Engineer: The target is a PRD domain protein from Anaerotruncus colihominis: MTTLDRVKNVEEKMELTPELSASVEKHVPALLEDLEREGVAFDENSGIGFISHAINLVKRLESGEKVNDLGEDVLSQLEKDALNASRKVLEPIEKAYGITLDHSELALVTIHVQAAMMKMKKA

The starting binder is a nanobody: QVQLQESGGGLVQAGGSLTLSCAVSGLIDSLNAMGWFRQAPGKEREFVAAIILIIDKTYYTDSVKGRFTISRDNAKNTVFLQMNSLKPEDTAVYYCAAIRWGSPFDIFDEKEYDYWGQGTQVTVSS

Predicted starting complex, target first:
């Protein structure tokens, strides 16, 4: 099953417009593949969770909607290697939309990345 | 498959304390967050507290800050709500909920929660 196939399987449950699906399919598979290059692999369940989050991130970037503020200190509670991987793989989508993601958006991505990294250590 | 089971509800006098428990059972999957919601008679269900499990970051509705504490037992997949300085307006059915899929980006919105317990009654008498 390809990375794009995994993304499409999650999309089917979300009823996206064709325009949003095109943006999702441009950005989300690349995000997942870039994480794999950083040594971050998602299992089936955590992968569905991450892909669902990433699709909603693209939706927010398209609409201008913001996530609720998690507090300025949330980043300090995350593991540095997870945070660094997240920053690196988010750079292309930030450039595509001409924005810098706020601390809450970065934290939410990093929570998924950190959870995946922790599972890999226990495997 | 995740199943949630609340316990610890009951009748308590104003100023008293209760501890609610939420046990997680069934197929083991990664949970991103757990939360407590409550529904008072004649009111909409409202957010009380949540915890982002991987970092133990907690959030509370303003009316319970300083009185309620959400915590967890890592070994037993159990989340607790310690309720101190209880008031009659805390009377409600309290629900435990969990986010397994998607994002905890709106942990305050009940629609973000995939799994729910059946609820436990908390009654605070004057």
């Amino acid at each position: 099953m390809t990375t794009l196939d995994r993304v499409k399987n999650v999309e089917e449950k979300m009823e996206l417009t064709p325009e949003l699906s095109a943006s999702v399919e441009k950005h989300v598979p690349a995000l997942l593949e870039d994480l794999e290059r950083e040594g971050v692999a998602f299992d089936e369940n955590s992968g569905i969770g991450f892909i669902s989050h990433a699709i909603n991130l693209v939706k927010r970037l398209e609409s201008g909607e913001k996530v609720n503020d998690l507090g300025e200190d949330v980043l300090s509670q995350l593991e540095k290697d997870a945070l660094n991987a997240s920053r690196k793989v988010l750079e292309p989508i930030e450039k595509a939309y001409g924005i810098t993601l706020d601390h809450s958006e970065l934290a939410l991505v990093t929570i998924h990345v950190q959870a995946a990294m922790m599972k890999m250590k226990k495997a | 498959q995740v199943q949630l089971q609340e316990s610890g509800g009951g009748l308590v006098q104003a100023g008293g304390s209760l501890t609610l428990s939420c046990a997680v059972s069934g197929l083991i999957d990664s949970l991103n967050a757990m939360g407590w919601f409550r529904q008072a008679p004649g009111k909409e269900r409202e957010f009380v507290a949540a915890i982002i499990l991987i970092i133990d970051k907690t959030y509370y509705t303003d009316s319970v800050k300083g009185r309620f504490t959400i915590s967890r037992d890592n070994a037993k997949n159990t989340v607790f709500l310690q309720m101190n300085s209880l008031k009659p307006e805390d009377t409600a059915v309290y629900y435990c909920a969990a986010i397994r899929w998607g994002s905890p980006f709106d942990i305050f919105d009940e629609k973000e929660y995939d799994y729910w317990g059946q609820g436990t009654q908390v009654t605070v008498s004057s």

Where do they meet?

Analyst: The nanobody's CDR2 and CDR3 face helical target residues, including His53, Asp73, Gln77, Leu108, Ile111 and His112, and a target loop from Val67 to Leu70. Numbering is sequential along each chain, with no antibody scheme. Every structure and outcome here is computed, not measured.

Engineer: Does K57Y+I107L increase predicted binding, decrease it or leave it unchanged?

Analyst: It decreases it. Lys57 in CDR2 forms a salt bridge with target Asp73, which tyrosine cannot replace, while Ile107 in CDR3 has no stable contact. The lost charge may be responsible, but the variant has no reliable pose to check.

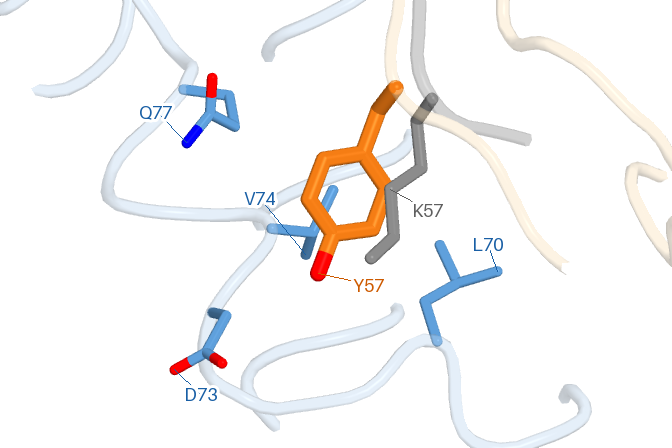
K57Y near target Leu70, Asp73, Val74 and Gln77, with the old side chain gray, the new one orange and target residues blue. Here and below, any dashes link polar atoms that lie close in one sampled model; the text counts only contacts that most of the models share.

Engineer: How does P104G+F105I, in CDR3, compare with the running best?

Analyst: It probably matches it, so the starting design stays. Gly104 gives up proline's contact with target Leu108. Ile105 keeps phenylalanine's contact with that leucine and trades target Val67 for His112, while binder Ile107 reaches target Leu70. The gains may offset the losses.

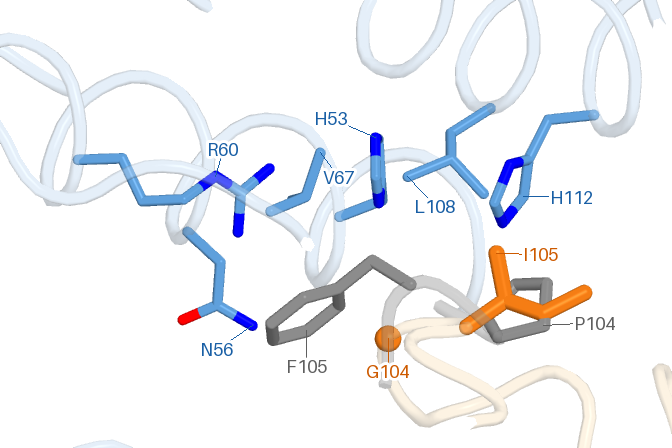
P104G+F105I near target Val67, Leu108 and His112.

Engineer: Will the target be bound less tightly after D29Y+D106Y?

Analyst: Yes, far less tightly by prediction, with no dependable pose. Asp29 in CDR1 has no lasting contact, but Asp106 in CDR3 hydrogen-bonds to target Asn68. A bulky ring may be unable to reproduce that short polar link.

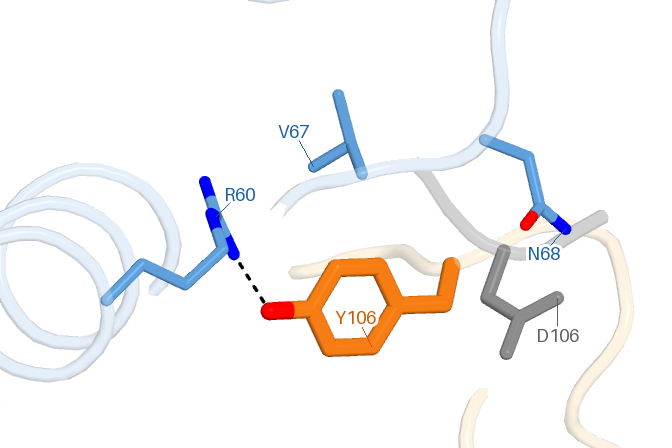
D106Y near target Arg60, Val67 and Asn68.

Engineer: Is K57A+S103Y likely to harm binding?

Analyst: Yes, likely harmful, and the pose is uncertain. Alanine cannot bridge to target Asp73, and tyrosine replaces the small CDR3 serine that hydrogen-bonds to target His53. Lost charge or crowding could explain it.

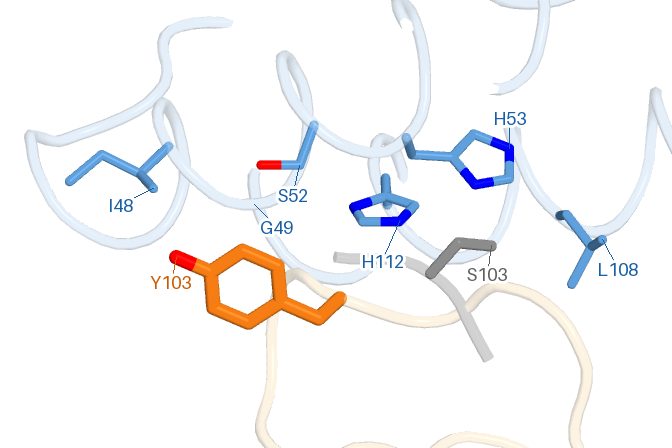
S103Y near target Ser52, His53 and His112.

Engineer: Consider I99L+I107L, both in CDR3. Does it raise, lower or preserve binding?

Analyst: It raises predicted binding and becomes the running best. Neither isoleucine holds a steady contact; afterward, Leu99 still has none and Leu107 only grazes target Leu70. However, binder Lys57 gains packing against target Gln77, and binder Trp101 against target Ile111. Moving the side-chain branches away from the backbone may let the loop settle differently.

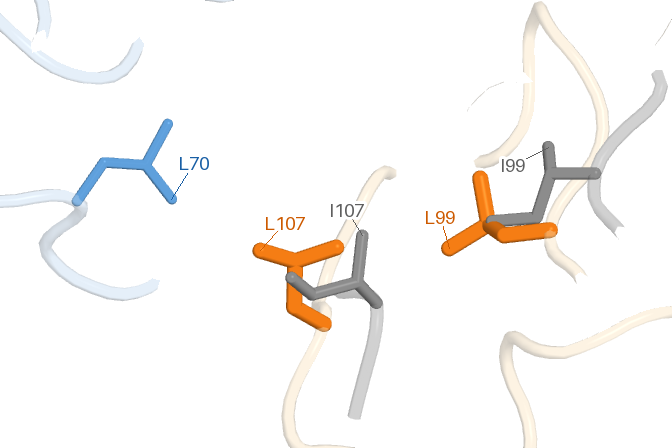
I99L+I107L with target Leu70.

Engineer: Is I54K+K57R, in CDR2, likely to strengthen binding?

Analyst: No, it probably weakens it greatly, and no convincing pose emerges. Ile54 lies against target Gln114, Ala115 and Met118, a largely nonpolar patch where lysine's charge would be costly to bury. Arg57 keeps the charge facing target Asp73, though its shape differs.

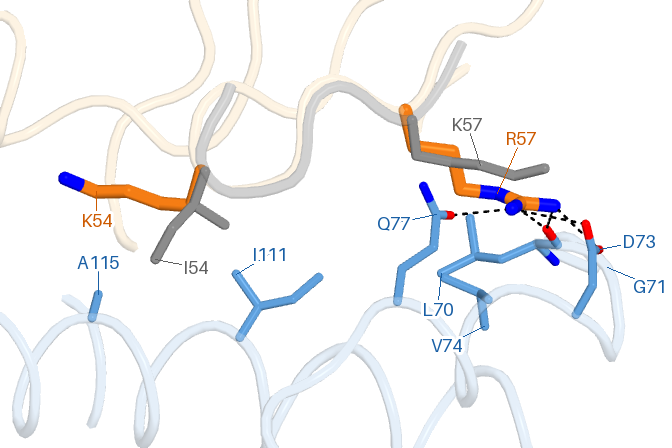
I54K+K57R near target Asp73, Gln77, Ile111 and Ala115.

Engineer: How would you classify the effect of I54F+S103A?

Analyst: Predicted binding decreases sharply. Phe54 touches target Ile111 and Ala115 but loses isoleucine's contacts with Gln114 and Met118. Ala103 brushes target His53, as serine does, and also Asn56. Binder Trp101 picks up target Ser46, while binder Lys57 stops packing on target Gln77. The larger ring may shift CDR2, although the mutations are not separated.

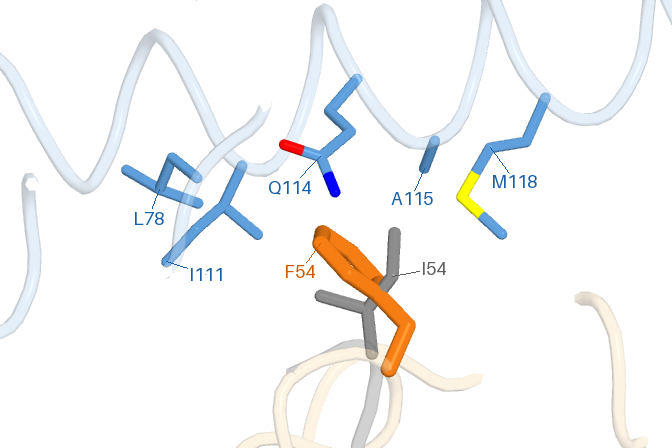
I54F near target Ile111, Gln114, Ala115 and Met118.

Engineer: How does W101L+F108Y, in CDR3, measure up to the running best?

Analyst: It probably underperforms it. Trp101 spans target Ile111, His112 and Ala115, whereas leucine reaches only Ala115. Tyr108 rests on target Asn68 just as phenylalanine does. Binder Lys57 gains target Val74, and binder Ile55 loses target Leu78. The loss of tryptophan's broad face seems the likelier cause.

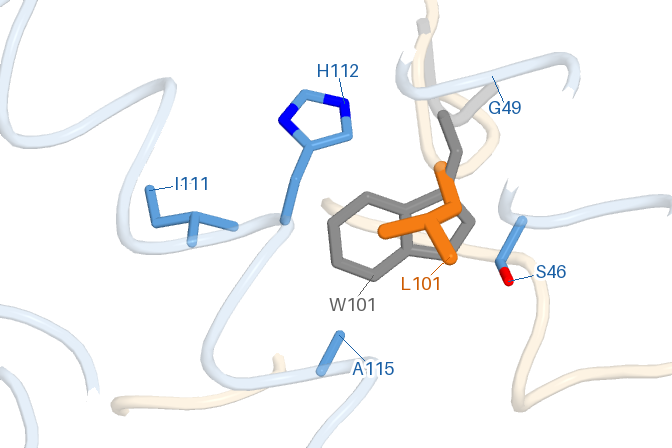
W101L near target Ile111, His112 and Ala115.

Engineer: Will binding be looser after Y59F+F108L?

Analyst: Yes, much looser in the model, with no trustworthy pose. Tyr59 in CDR2 packs against target Leu70 and hydrogen-bonds to its backbone. Phenylalanine lacks the hydroxyl, and Leu108 removes the binder's ring from target Asn68, so both holds on this loop may suffer.

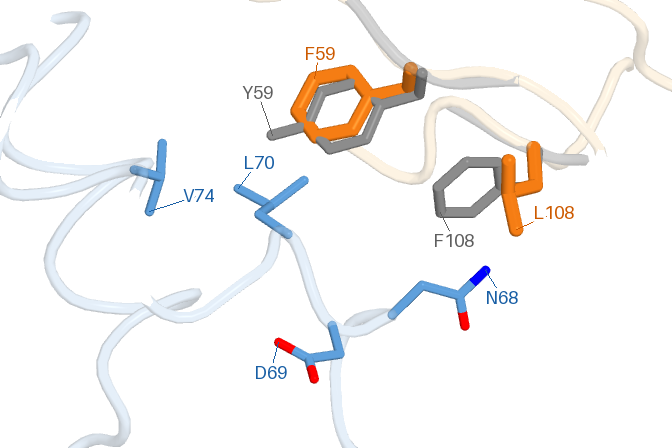
Y59F+F108L near target Asn68, Asp69 and Leu70.

Engineer: Is Y59S+F105P likely to be harmful?

Analyst: Yes, likely very harmful, and the binder cannot be placed reliably. Ser59 has a hydroxyl but probably lacks the reach to target Leu70. Pro105 removes the ring lying on target Leu108 and constrains the CDR3 backbone.

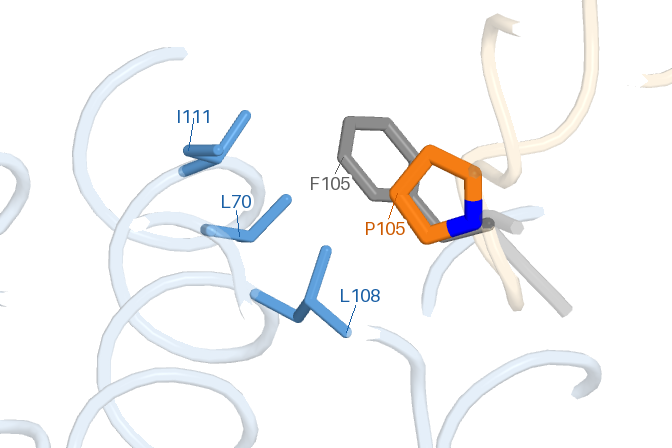
F105P near target Leu70, Leu108 and Ile111.

Engineer: Take Y59M+F108L. Is binding raised, lowered or preserved?

Analyst: It is predicted to fall steeply, without a credible pose. Methionine is long and nonpolar but cannot supply tyrosine's hydrogen bond to target Leu70. The ring against target Asn68 is also gone again, so either mutation could be responsible.

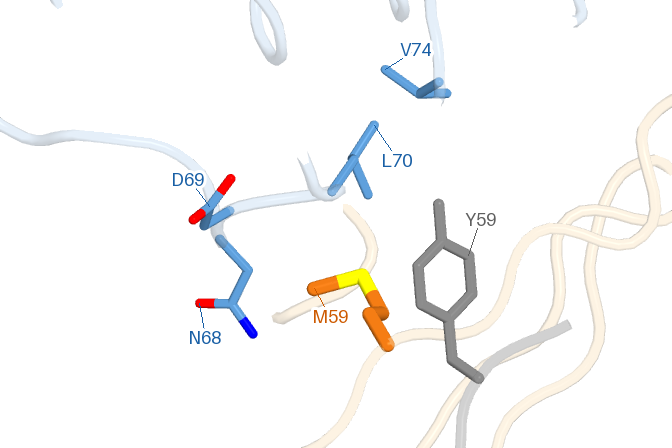
Y59M near target Asn68, Leu70 and Val74.

Engineer: Is N32T+P104G likely to strengthen binding?

Analyst: Yes, likely, and it becomes the running best. Thr32 in CDR1 only skims target Ile111, as asparagine does. Gly104 drops proline's faint contacts with target Asn56 and Arg60. These contacts do not explain the gain.

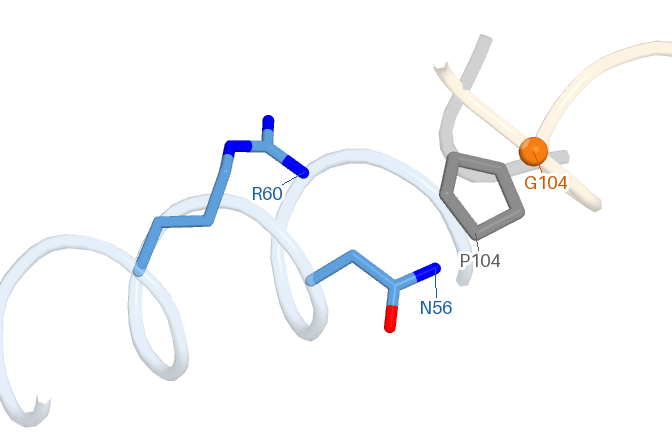
P104G near target Asn56 and Arg60.

Engineer: Is binding increased, decreased or unchanged by I54D+L107I?

Analyst: Greatly decreased, by prediction, with the pose unresolved. Asp54 puts a charge where isoleucine packs against target Ile111 and Gln114, and shedding water there is probably costly. Ile107 also reverts the leucine that grazes target Leu70.

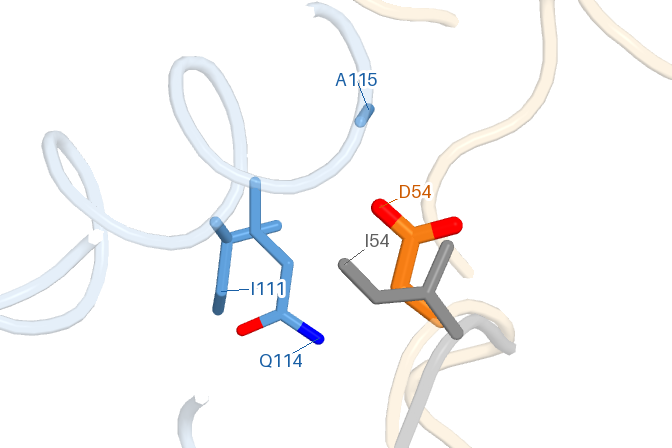
I54D near target Ile111, Gln114 and Ala115, with the variant laid onto the earlier design's pose.

Engineer: Evaluate I54V+K57Y against the running best.

Analyst: It probably falls short of it. The smaller Val54 keeps target Gln114 but trades Ile111 for Ala115. Tyr57 lies against target Asp73, Val74 and Gln77 without lysine's salt bridge, and binder Gly102 loses its backbone hydrogen bond to target His112. The new packing apparently cannot make up for these losses.

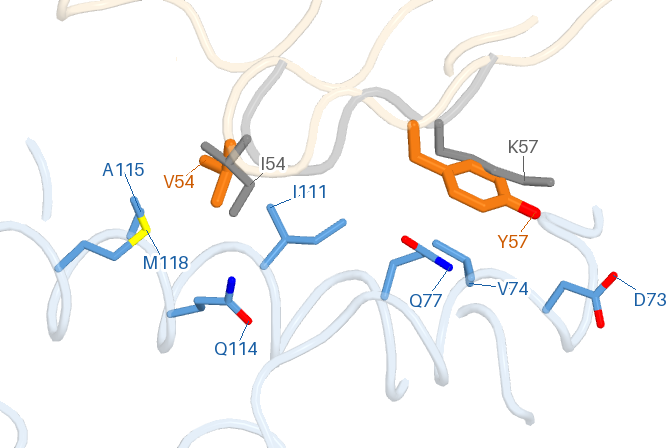
I54V+K57Y near target Asp73, Gln77, Ile111 and Gln114.

Engineer: Will the target be held less tightly after I54F+K57M?

Analyst: Yes, the prediction is far weaker binding and no settled pose. Met57 resembles lysine in length but has no charge for target Asp73. Phe54 may again be too bulky for isoleucine's place beside target Ile111 and Gln114.

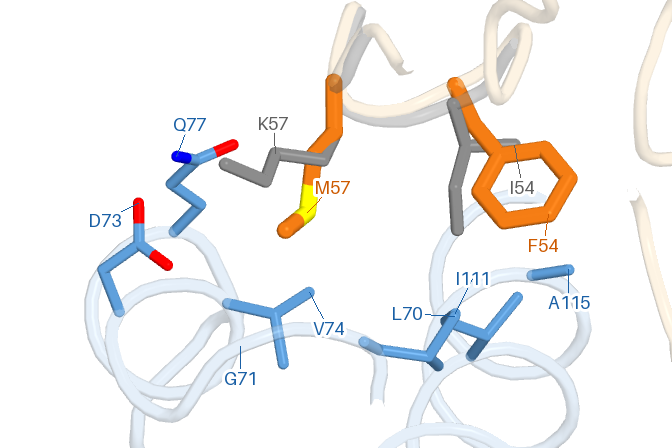
I54F+K57M near target Asp73, Gln77 and Ile111, with the variant laid onto the earlier design's pose.

Engineer: Is Y59V+F108L likely to hurt binding?

Analyst: Yes, likely severely, and the pose is unreliable. Valine offers target Leu70 neither tyrosine's ring nor its hydroxyl. Binder Phe108 also loses the ring that rests on target Asn68, so the cost cannot be assigned to one position.

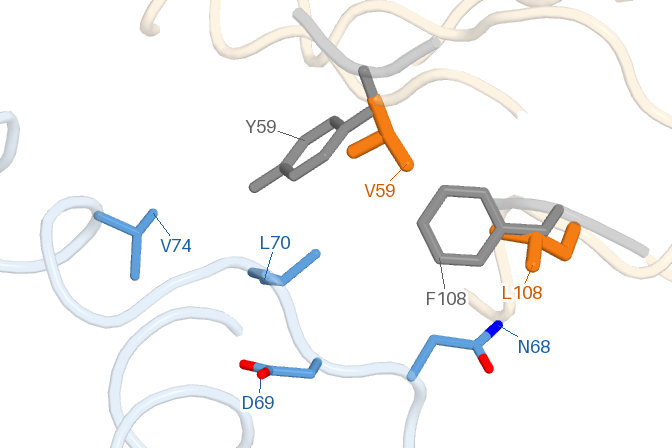
Y59V+F108L near target Asn68, Leu70 and Val74.

Engineer: Consider I55P+Y59G, both in CDR2. What happens to binding?

Analyst: Predicted binding drops heavily, leaving no clear pose. Ile55 packs against target Gln77 and Leu78, and proline would shorten that reach and restrict the backbone. Gly59 leaves no side chain to meet target Leu70.

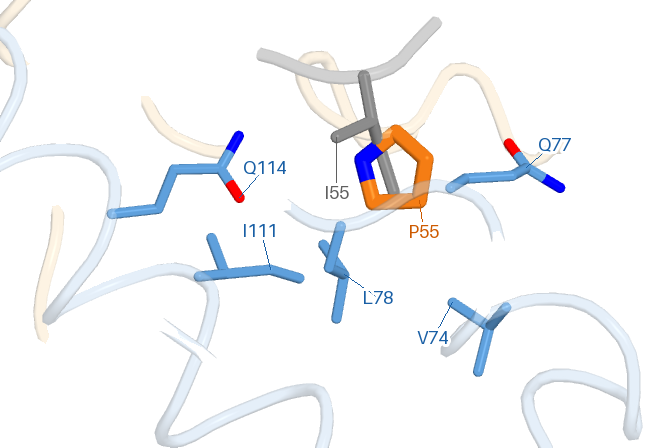
I55P near target Gln77, Leu78 and Ile111.

Engineer: Is T32M+G104P likely to strengthen binding?

Analyst: Yes, likely, and it becomes the running best. Where threonine skims target Ile111, the longer Met32 packs against both Ile111 and His112. The restored Pro104 lightly touches target Asn56, where glycine has no steady contact. Binder Asp106 adds packing on target Asn68, while binder Ile55 loses its packing on target Gln77.

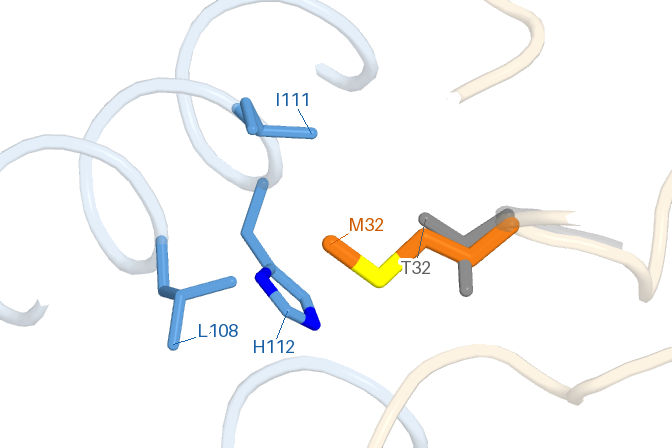
T32M near target Leu108, Ile111 and His112.

Engineer: Which design is best overall?

Analyst: That one, carrying N32M+I99L+I107L. It is predicted to bind far better than the start, with a confidently modelled interface. Since Pro104 is back, N32M alone separates it from the I99L+I107L variant, which isolates methionine's predicted benefit. Its sequence is: QVQLQESGGGLVQAGGSLTLSCAVSGLIDSLMAMGWFRQAPGKEREFVAAIILIIDKTYYTDSVKGRFTISRDNAKNTVFLQMNSLKPEDTAVYYCAALRWGSPFDLFDEKEYDYWGQGTQVTVSS

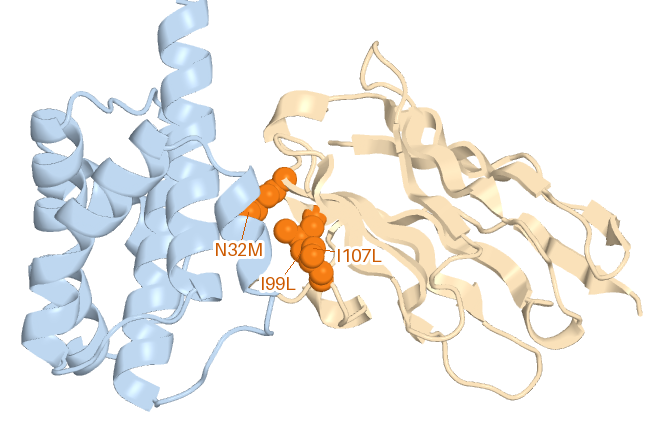
The final complex, with the target pale blue, the binder pale orange and side chains that differ from the start as orange spheres.

Engineer: What does this target want from a binder?

Analyst: The predictions favor nonpolar cover for the target's surface around Ile111, His112 and Ala115, supplied by the binder's long Met32, branched Ile52, Ile54 and Ile55, and broad Trp101. Binder Phe105 covers target Leu70 and Leu108, though isoleucine appears tolerable there alongside Gly104.

Around that core, they favor specific polar partners: binder Lys57 for target Asp73, Tyr59 for the backbone of target Leu70, and Asp106 with an aromatic residue at 108 for target Asn68. The binder's backbone also contributes hydrogen bonds, from Ile55 to target Gln77 and from Gly102 to target Asn56 and His112. Leucines at binder positions 99 and 107 are favored as a pair, despite little direct contact.

The predictions argue against charge or an aromatic ring at binder position 54, shrinking Trp101, and replacing Lys57, Tyr59 or Asp106. Those mutations all come in pairs, so each individual warning remains an inference.